The target was a GIY-YIG nuclease family protein from Bacteroidota, and the binder was a nanobody. The site centred on a strand of the target, together with neighbouring loops and helices. All structures and binding outcomes described here were computed, not measured.

Target sequence: MYFAYVIQCINFPDYFYKGHCENLEVRLKQHNSLKTKSNKHYAPFRIVYFEPFDTRDQAILKEKYWKTGAGRRYLQKILITVP

Starting nanobody: DVQLVESGGGLVHPGGSLRLSCAASGRTSSIRMSGWFRQAPGKDREFVAAIMTINGNTYYADSVQGRFTISRDNDKNSVYLQMNSLKPEDTAVYYCAAIALFYGRGDTEITEYWGRGTQVTVSS

Numbering runs sequentially along each chain, without an antibody scheme. At the start, side chains from all three of the nanobody's binding loops (CDR1, CDR2 and CDR3) gathered around target F50. Each trial made one swap in the nanobody and was compared with the reference, meaning the best design up to that point.

The first swap, I54L in CDR2, was predicted to be harmful. Isoleucine had rested against target I78 and V82, whereas leucine reached only V82. The two side chains are the same size, so the position of the branch probably mattered. The starting design remained the reference.

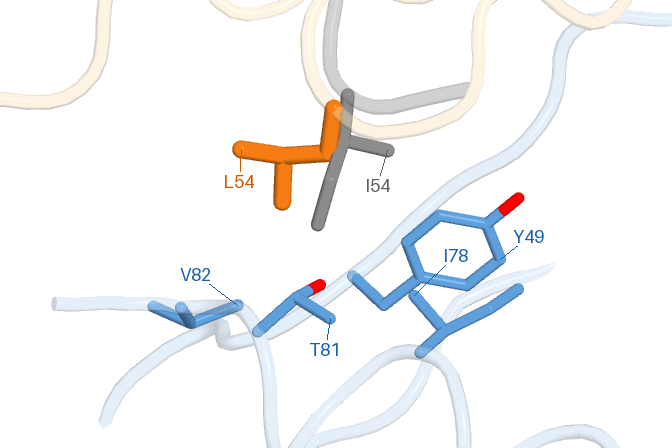
I54L near target Y49, I78, T81 and V82, with the old side chain in gray, the new one in orange and target residues in blue. Only one of the repeated predictions is pictured each time, with dashes for its possible hydrogen bonds; the discussion ignores those that don't recur across predictions.

D107T in CDR3 was predicted to be helpful and became part of the reference. Aspartate had made no lasting contact, but threonine hydrogen-bonded to target N32 and the backbone of F45. Next door, binder T108 traded its contact with target R46 for packing against I47. A small, neutral hydroxyl side chain seemed to suit these polar partners better than a carboxylate.

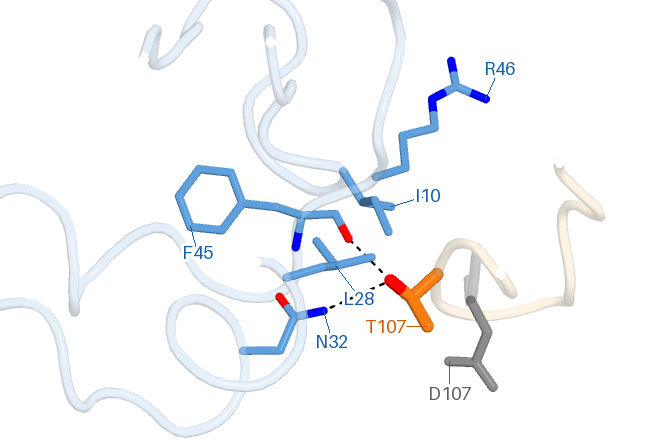
D107T with target N32, F45 and R46.

The prediction for N57F in CDR2 was harmful, so asparagine stayed. In the reference it only grazed target Y74. Phenylalanine settled against that ring and binder I54 gained target Y49, but binder T108 lost its packing against I47. Added hydrophobic contact did not guarantee a better design.

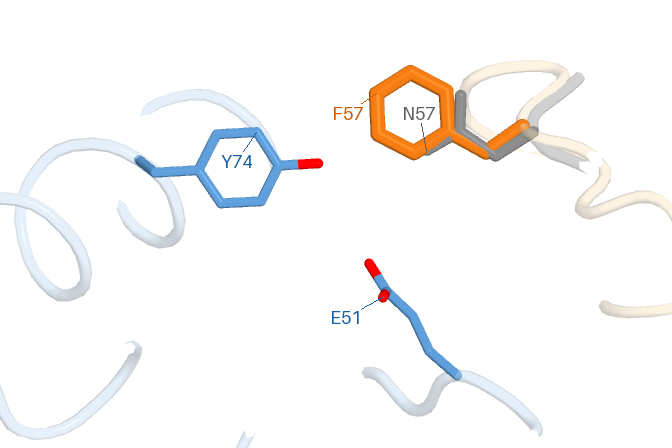
N57F beside target E51 and Y74.

R105A in CDR3 was predicted to be harmless, with no real gain, and was not kept. Neither residue engaged the target consistently, which may explain why a long, charged side chain could go with so little effect.

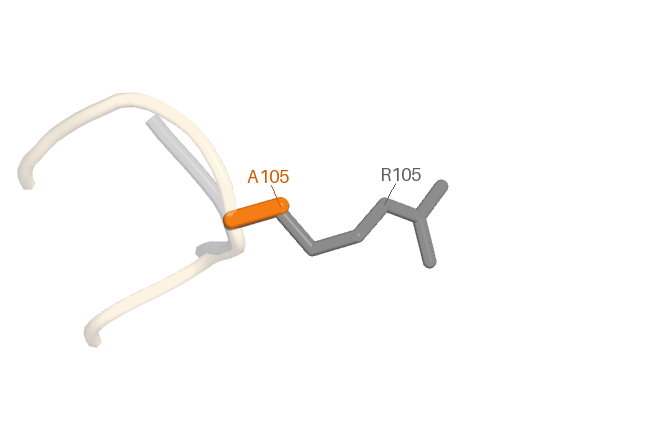
R105A, with no target residue near enough to draw.

In CDR2, T53W came out as neutral in the prediction, leaving the reference unchanged. Like threonine, the much larger tryptophan found no stable partner on the target.

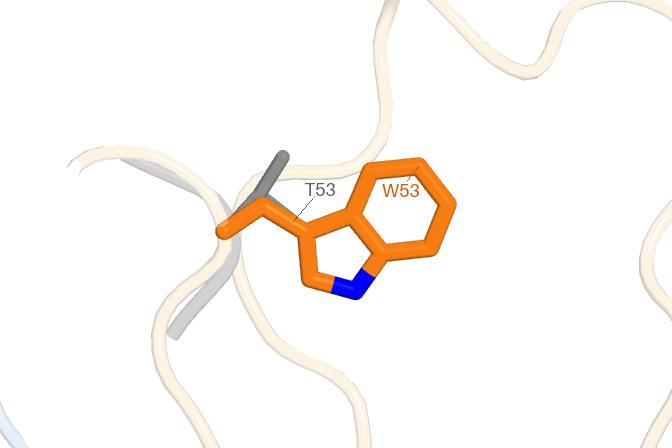
T53W, with no target residue within drawing range.

L101I in CDR3 was predicted to be very harmful and was dropped. Leucine had leaned on target F50, while isoleucine met I47 instead. Binder T107 lost its hydrogen bonds and binder Y59 lost target F53, although binder M33 and T108 picked up target F3 and L28, respectively. Branching closer to the backbone may have shifted the loop and disturbed its neighbours.

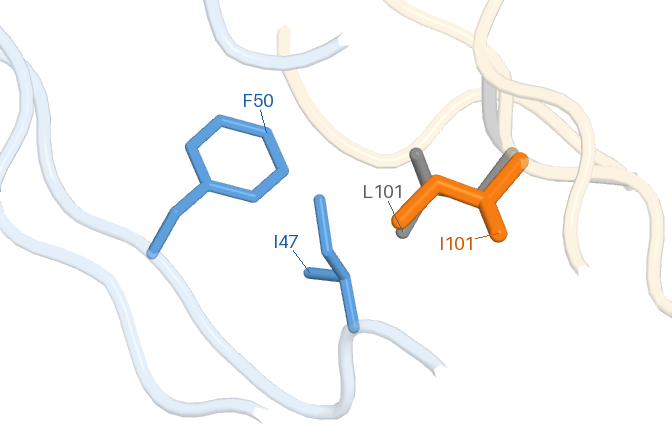
L101I with target I47 and F50.

Y59F in CDR2 was predicted to be helpful, and it joined D107T in the reference. Phenylalanine kept tyrosine's packing against target E51, P52 and F53 while giving up the hydrogen bond to E51. Elsewhere, binder I54 gained target Y49 and binder T108 lost its packing against I47. The ring appeared to be the useful part, perhaps because the hydroxyl's bond did not repay the cost of taking it out of water.

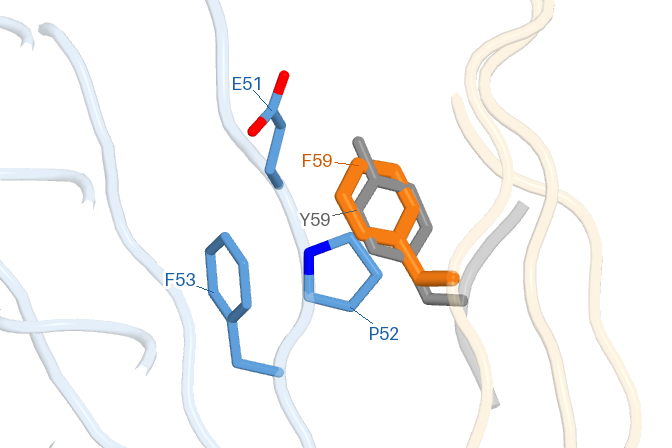
Y59F against target E51, P52 and F53.

The CDR3 swap T108I was predicted to be strongly harmful and was discarded. Threonine had hydrogen-bonded to the backbone of target I47. With isoleucine, the complex could not be modelled reliably, so its contacts were unknown. Isoleucine has no hydroxyl to offer a backbone partner, which is one plausible cause.

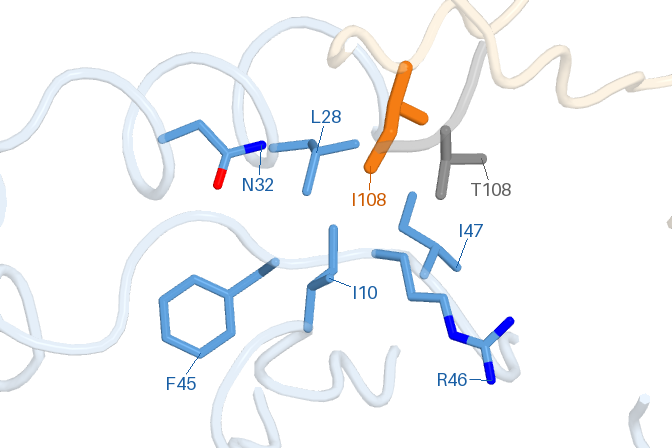
T108I among target L28, N32, R46 and I47.

At the same position, T108R was also predicted to be very harmful, and threonine stayed. Arginine lost the bond to target I47 and formed nothing lasting in its place, while binder I54 and F59 lost target T81 and F53, respectively. Together, the two swaps suggested a need for a small polar side chain here.

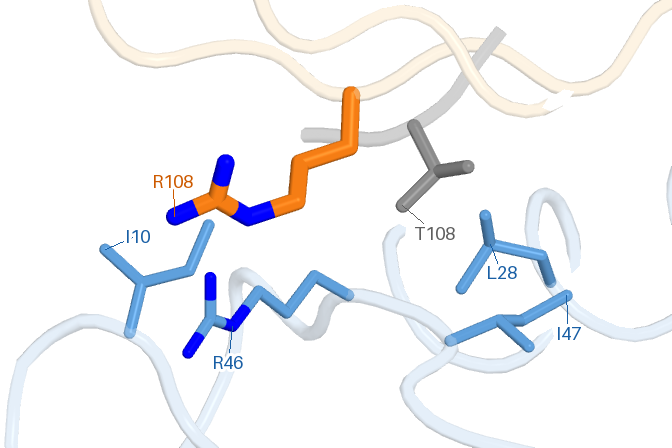
T108R among target L28, R46 and I47.

I110V in CDR3 was predicted to be harmless but no improvement, and was not carried forward. Isoleucine had touched target E25, L28 and I47. Valine touched L24 and E25, and binder T108 regained its packing against I47. This patch seemed able to accommodate either branched hydrophobic residue.

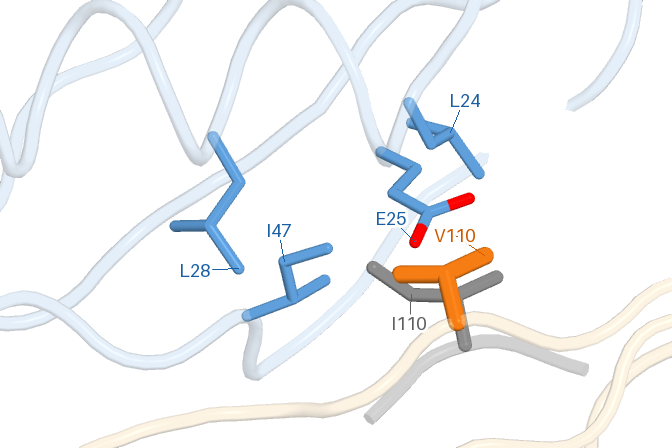
I110V beside target L24, E25, L28 and I47.

For M52F in CDR2, the predicted effect was severely harmful, so the reference kept methionine. That side chain had lain against target F50, but the phenylalanine variant yielded no trustworthy arrangement of the complex. A flexible chain may fit where a rigid ring cannot, though there were no new contacts to confirm this.

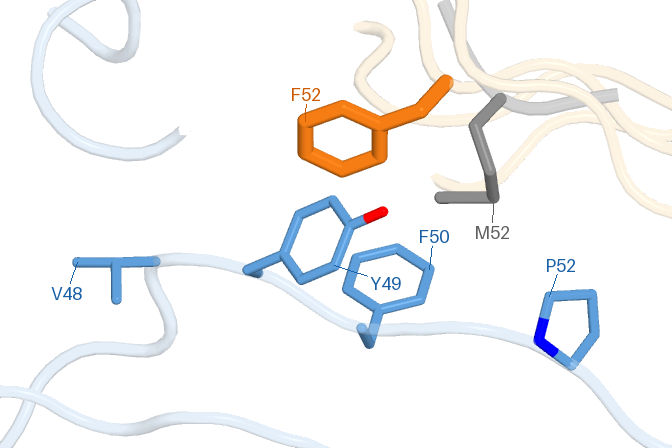
M52F near target V48, Y49, F50 and P52.

F59W in CDR2 was predicted to be very harmful and was set aside. Tryptophan retained target E51 and P52 but lost F53, and framework residue F47 of the binder parted from target D54. The larger ring system probably could not sit as phenylalanine had.

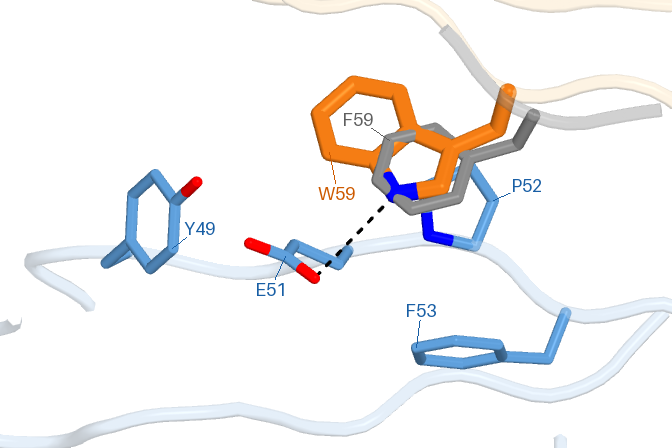
F59W with target Y49, E51, P52 and F53.

F59E was predicted to be highly harmful as well, and was not adopted. Of phenylalanine's packing partners, glutamate kept only target F53, and it brought a negative charge close to that of E51. Binder M52 gained contact with target E51 and P52, and binder N57 hydrogen-bonded to E51, but repulsion and the missing ring likely outweighed these additions.

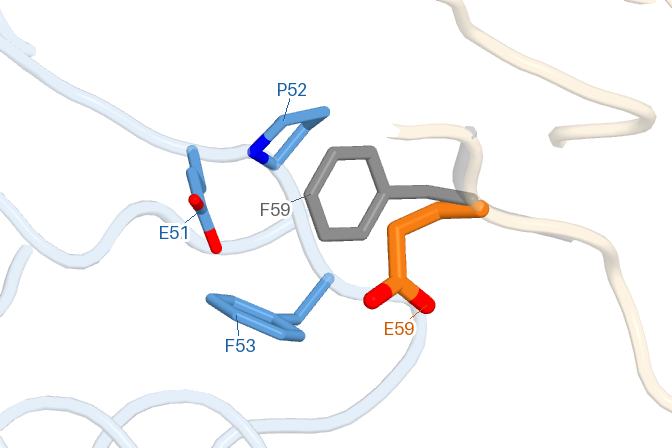
F59E next to target E51, P52 and F53.

In CDR3, Y103F was predicted to be harmful, so tyrosine was retained. The ring still lay against target R46, but the hydrogen bond to the backbone of I47 disappeared, as did binder F47's contact with target D54. The same chemical change had helped at position 59, which suggested that a hydroxyl's worth depends on its partner and surroundings.

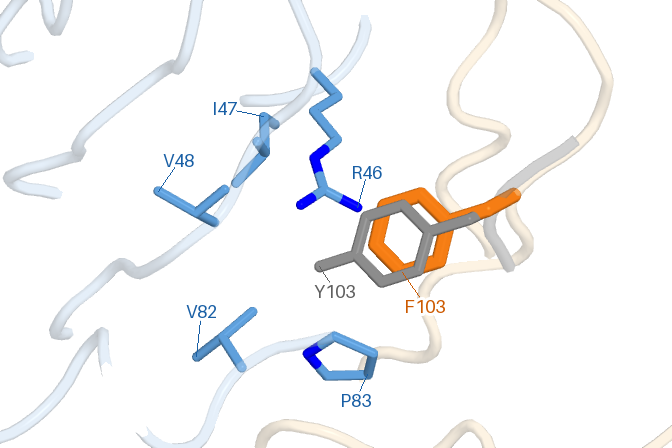
Y103F near target R46, I47 and V48.

The swap F59M was predicted to be very harmful and left the reference as it was. Methionine touched only target P52, where phenylalanine had spanned E51, P52 and F53. Hydrophobicity alone seemed insufficient, and the variants at this position together pointed to a flat, six-membered ring.

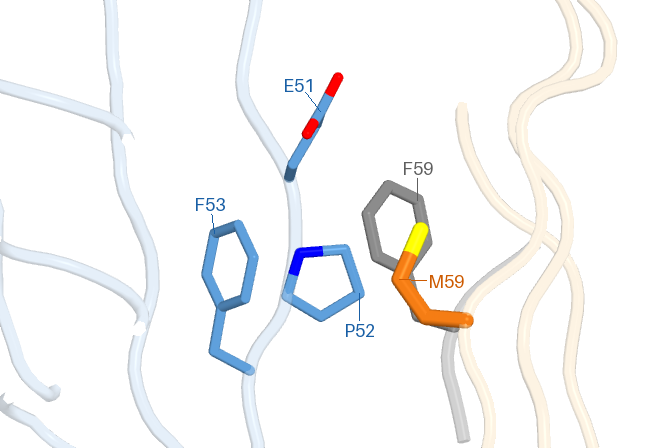
F59M alongside target E51, P52 and F53.

A harmful effect was predicted for L101V in CDR3, which was not kept. Leucine in this reference touched target I47 and F50, while valine held only I47. Binder T108 gained target L28 but lost its hydrogen bond to the I47 backbone. Like isoleucine, valine branches next to the backbone, and that shape may have kept both from reaching F50.

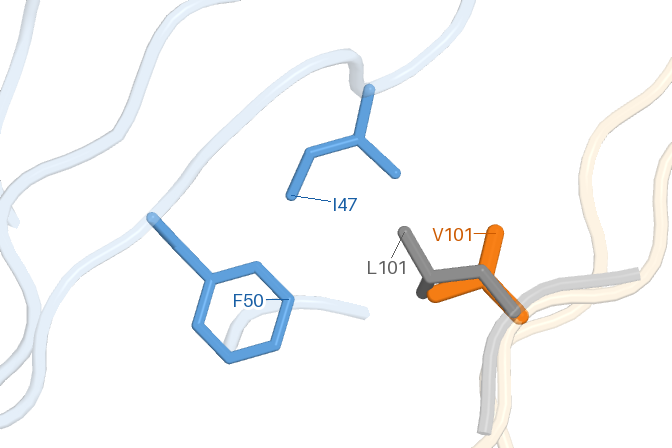
L101V beside target I47 and F50.

R32W in CDR1 was predicted to be harmless, leaving the design about level with the reference, so arginine stayed. Tryptophan preserved the contact with target F50 and added V48 and V82, while binder I54 lost target I78. The gains and the loss may have cancelled out.

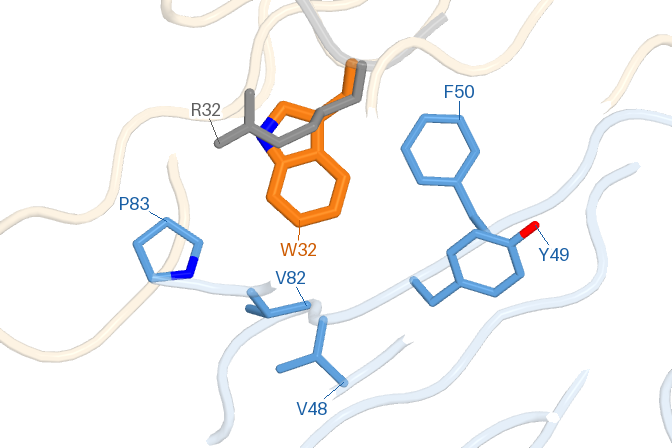
R32W with target V48, F50 and V82.

The best design overall carried D107T and Y59F. It was predicted to be far better than the starting nanobody, and its interface was modelled with moderate confidence.

Final nanobody: DVQLVESGGGLVHPGGSLRLSCAASGRTSSIRMSGWFRQAPGKDREFVAAIMTINGNTFYADSVQGRFTISRDNDKNSVYLQMNSLKPEDTAVYYCAAIALFYGRGTTEITEYWGRGTQVTVSS

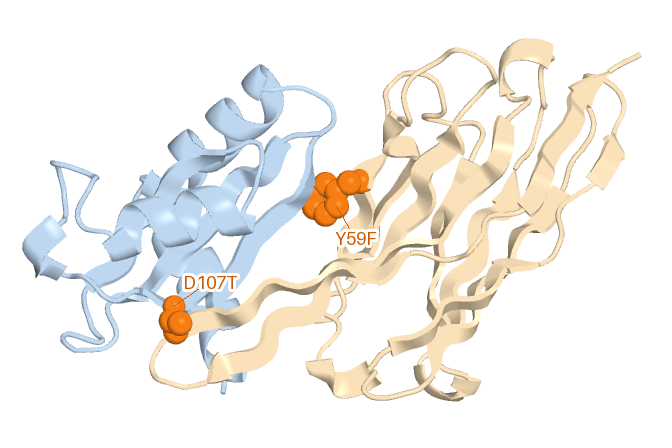
The whole final complex, with the target in pale blue, the nanobody in pale orange and the side chains changed by D107T and Y59F as orange spheres.

For this target, the predictions favored close hydrophobic packing along the stretch from I47 to F53, anchored by hydrogen bonds at one end. Around target F50, they preferred the binder's flexible M52 to a ring, and its L101 to residues branched next to the backbone. Binder position 59 did best with phenylalanine across target E51, P52 and F53, and position 54 did better with isoleucine than leucine near target I78. The polar anchors were hydroxyl-bearing residues in CDR3: T107 for target N32 and the F45 backbone, and Y103 and T108 for the I47 backbone.

The predictions argued against bulky replacements for binder T108, removing the hydroxyl of Y103, and putting phenylalanine at 52 or 57. At position 59 they disfavored a larger ring, a flexible chain or a negative charge beside target E51. Binder positions 32, 53, 105 and 110 tolerated the swaps tried, but offered no predicted gain.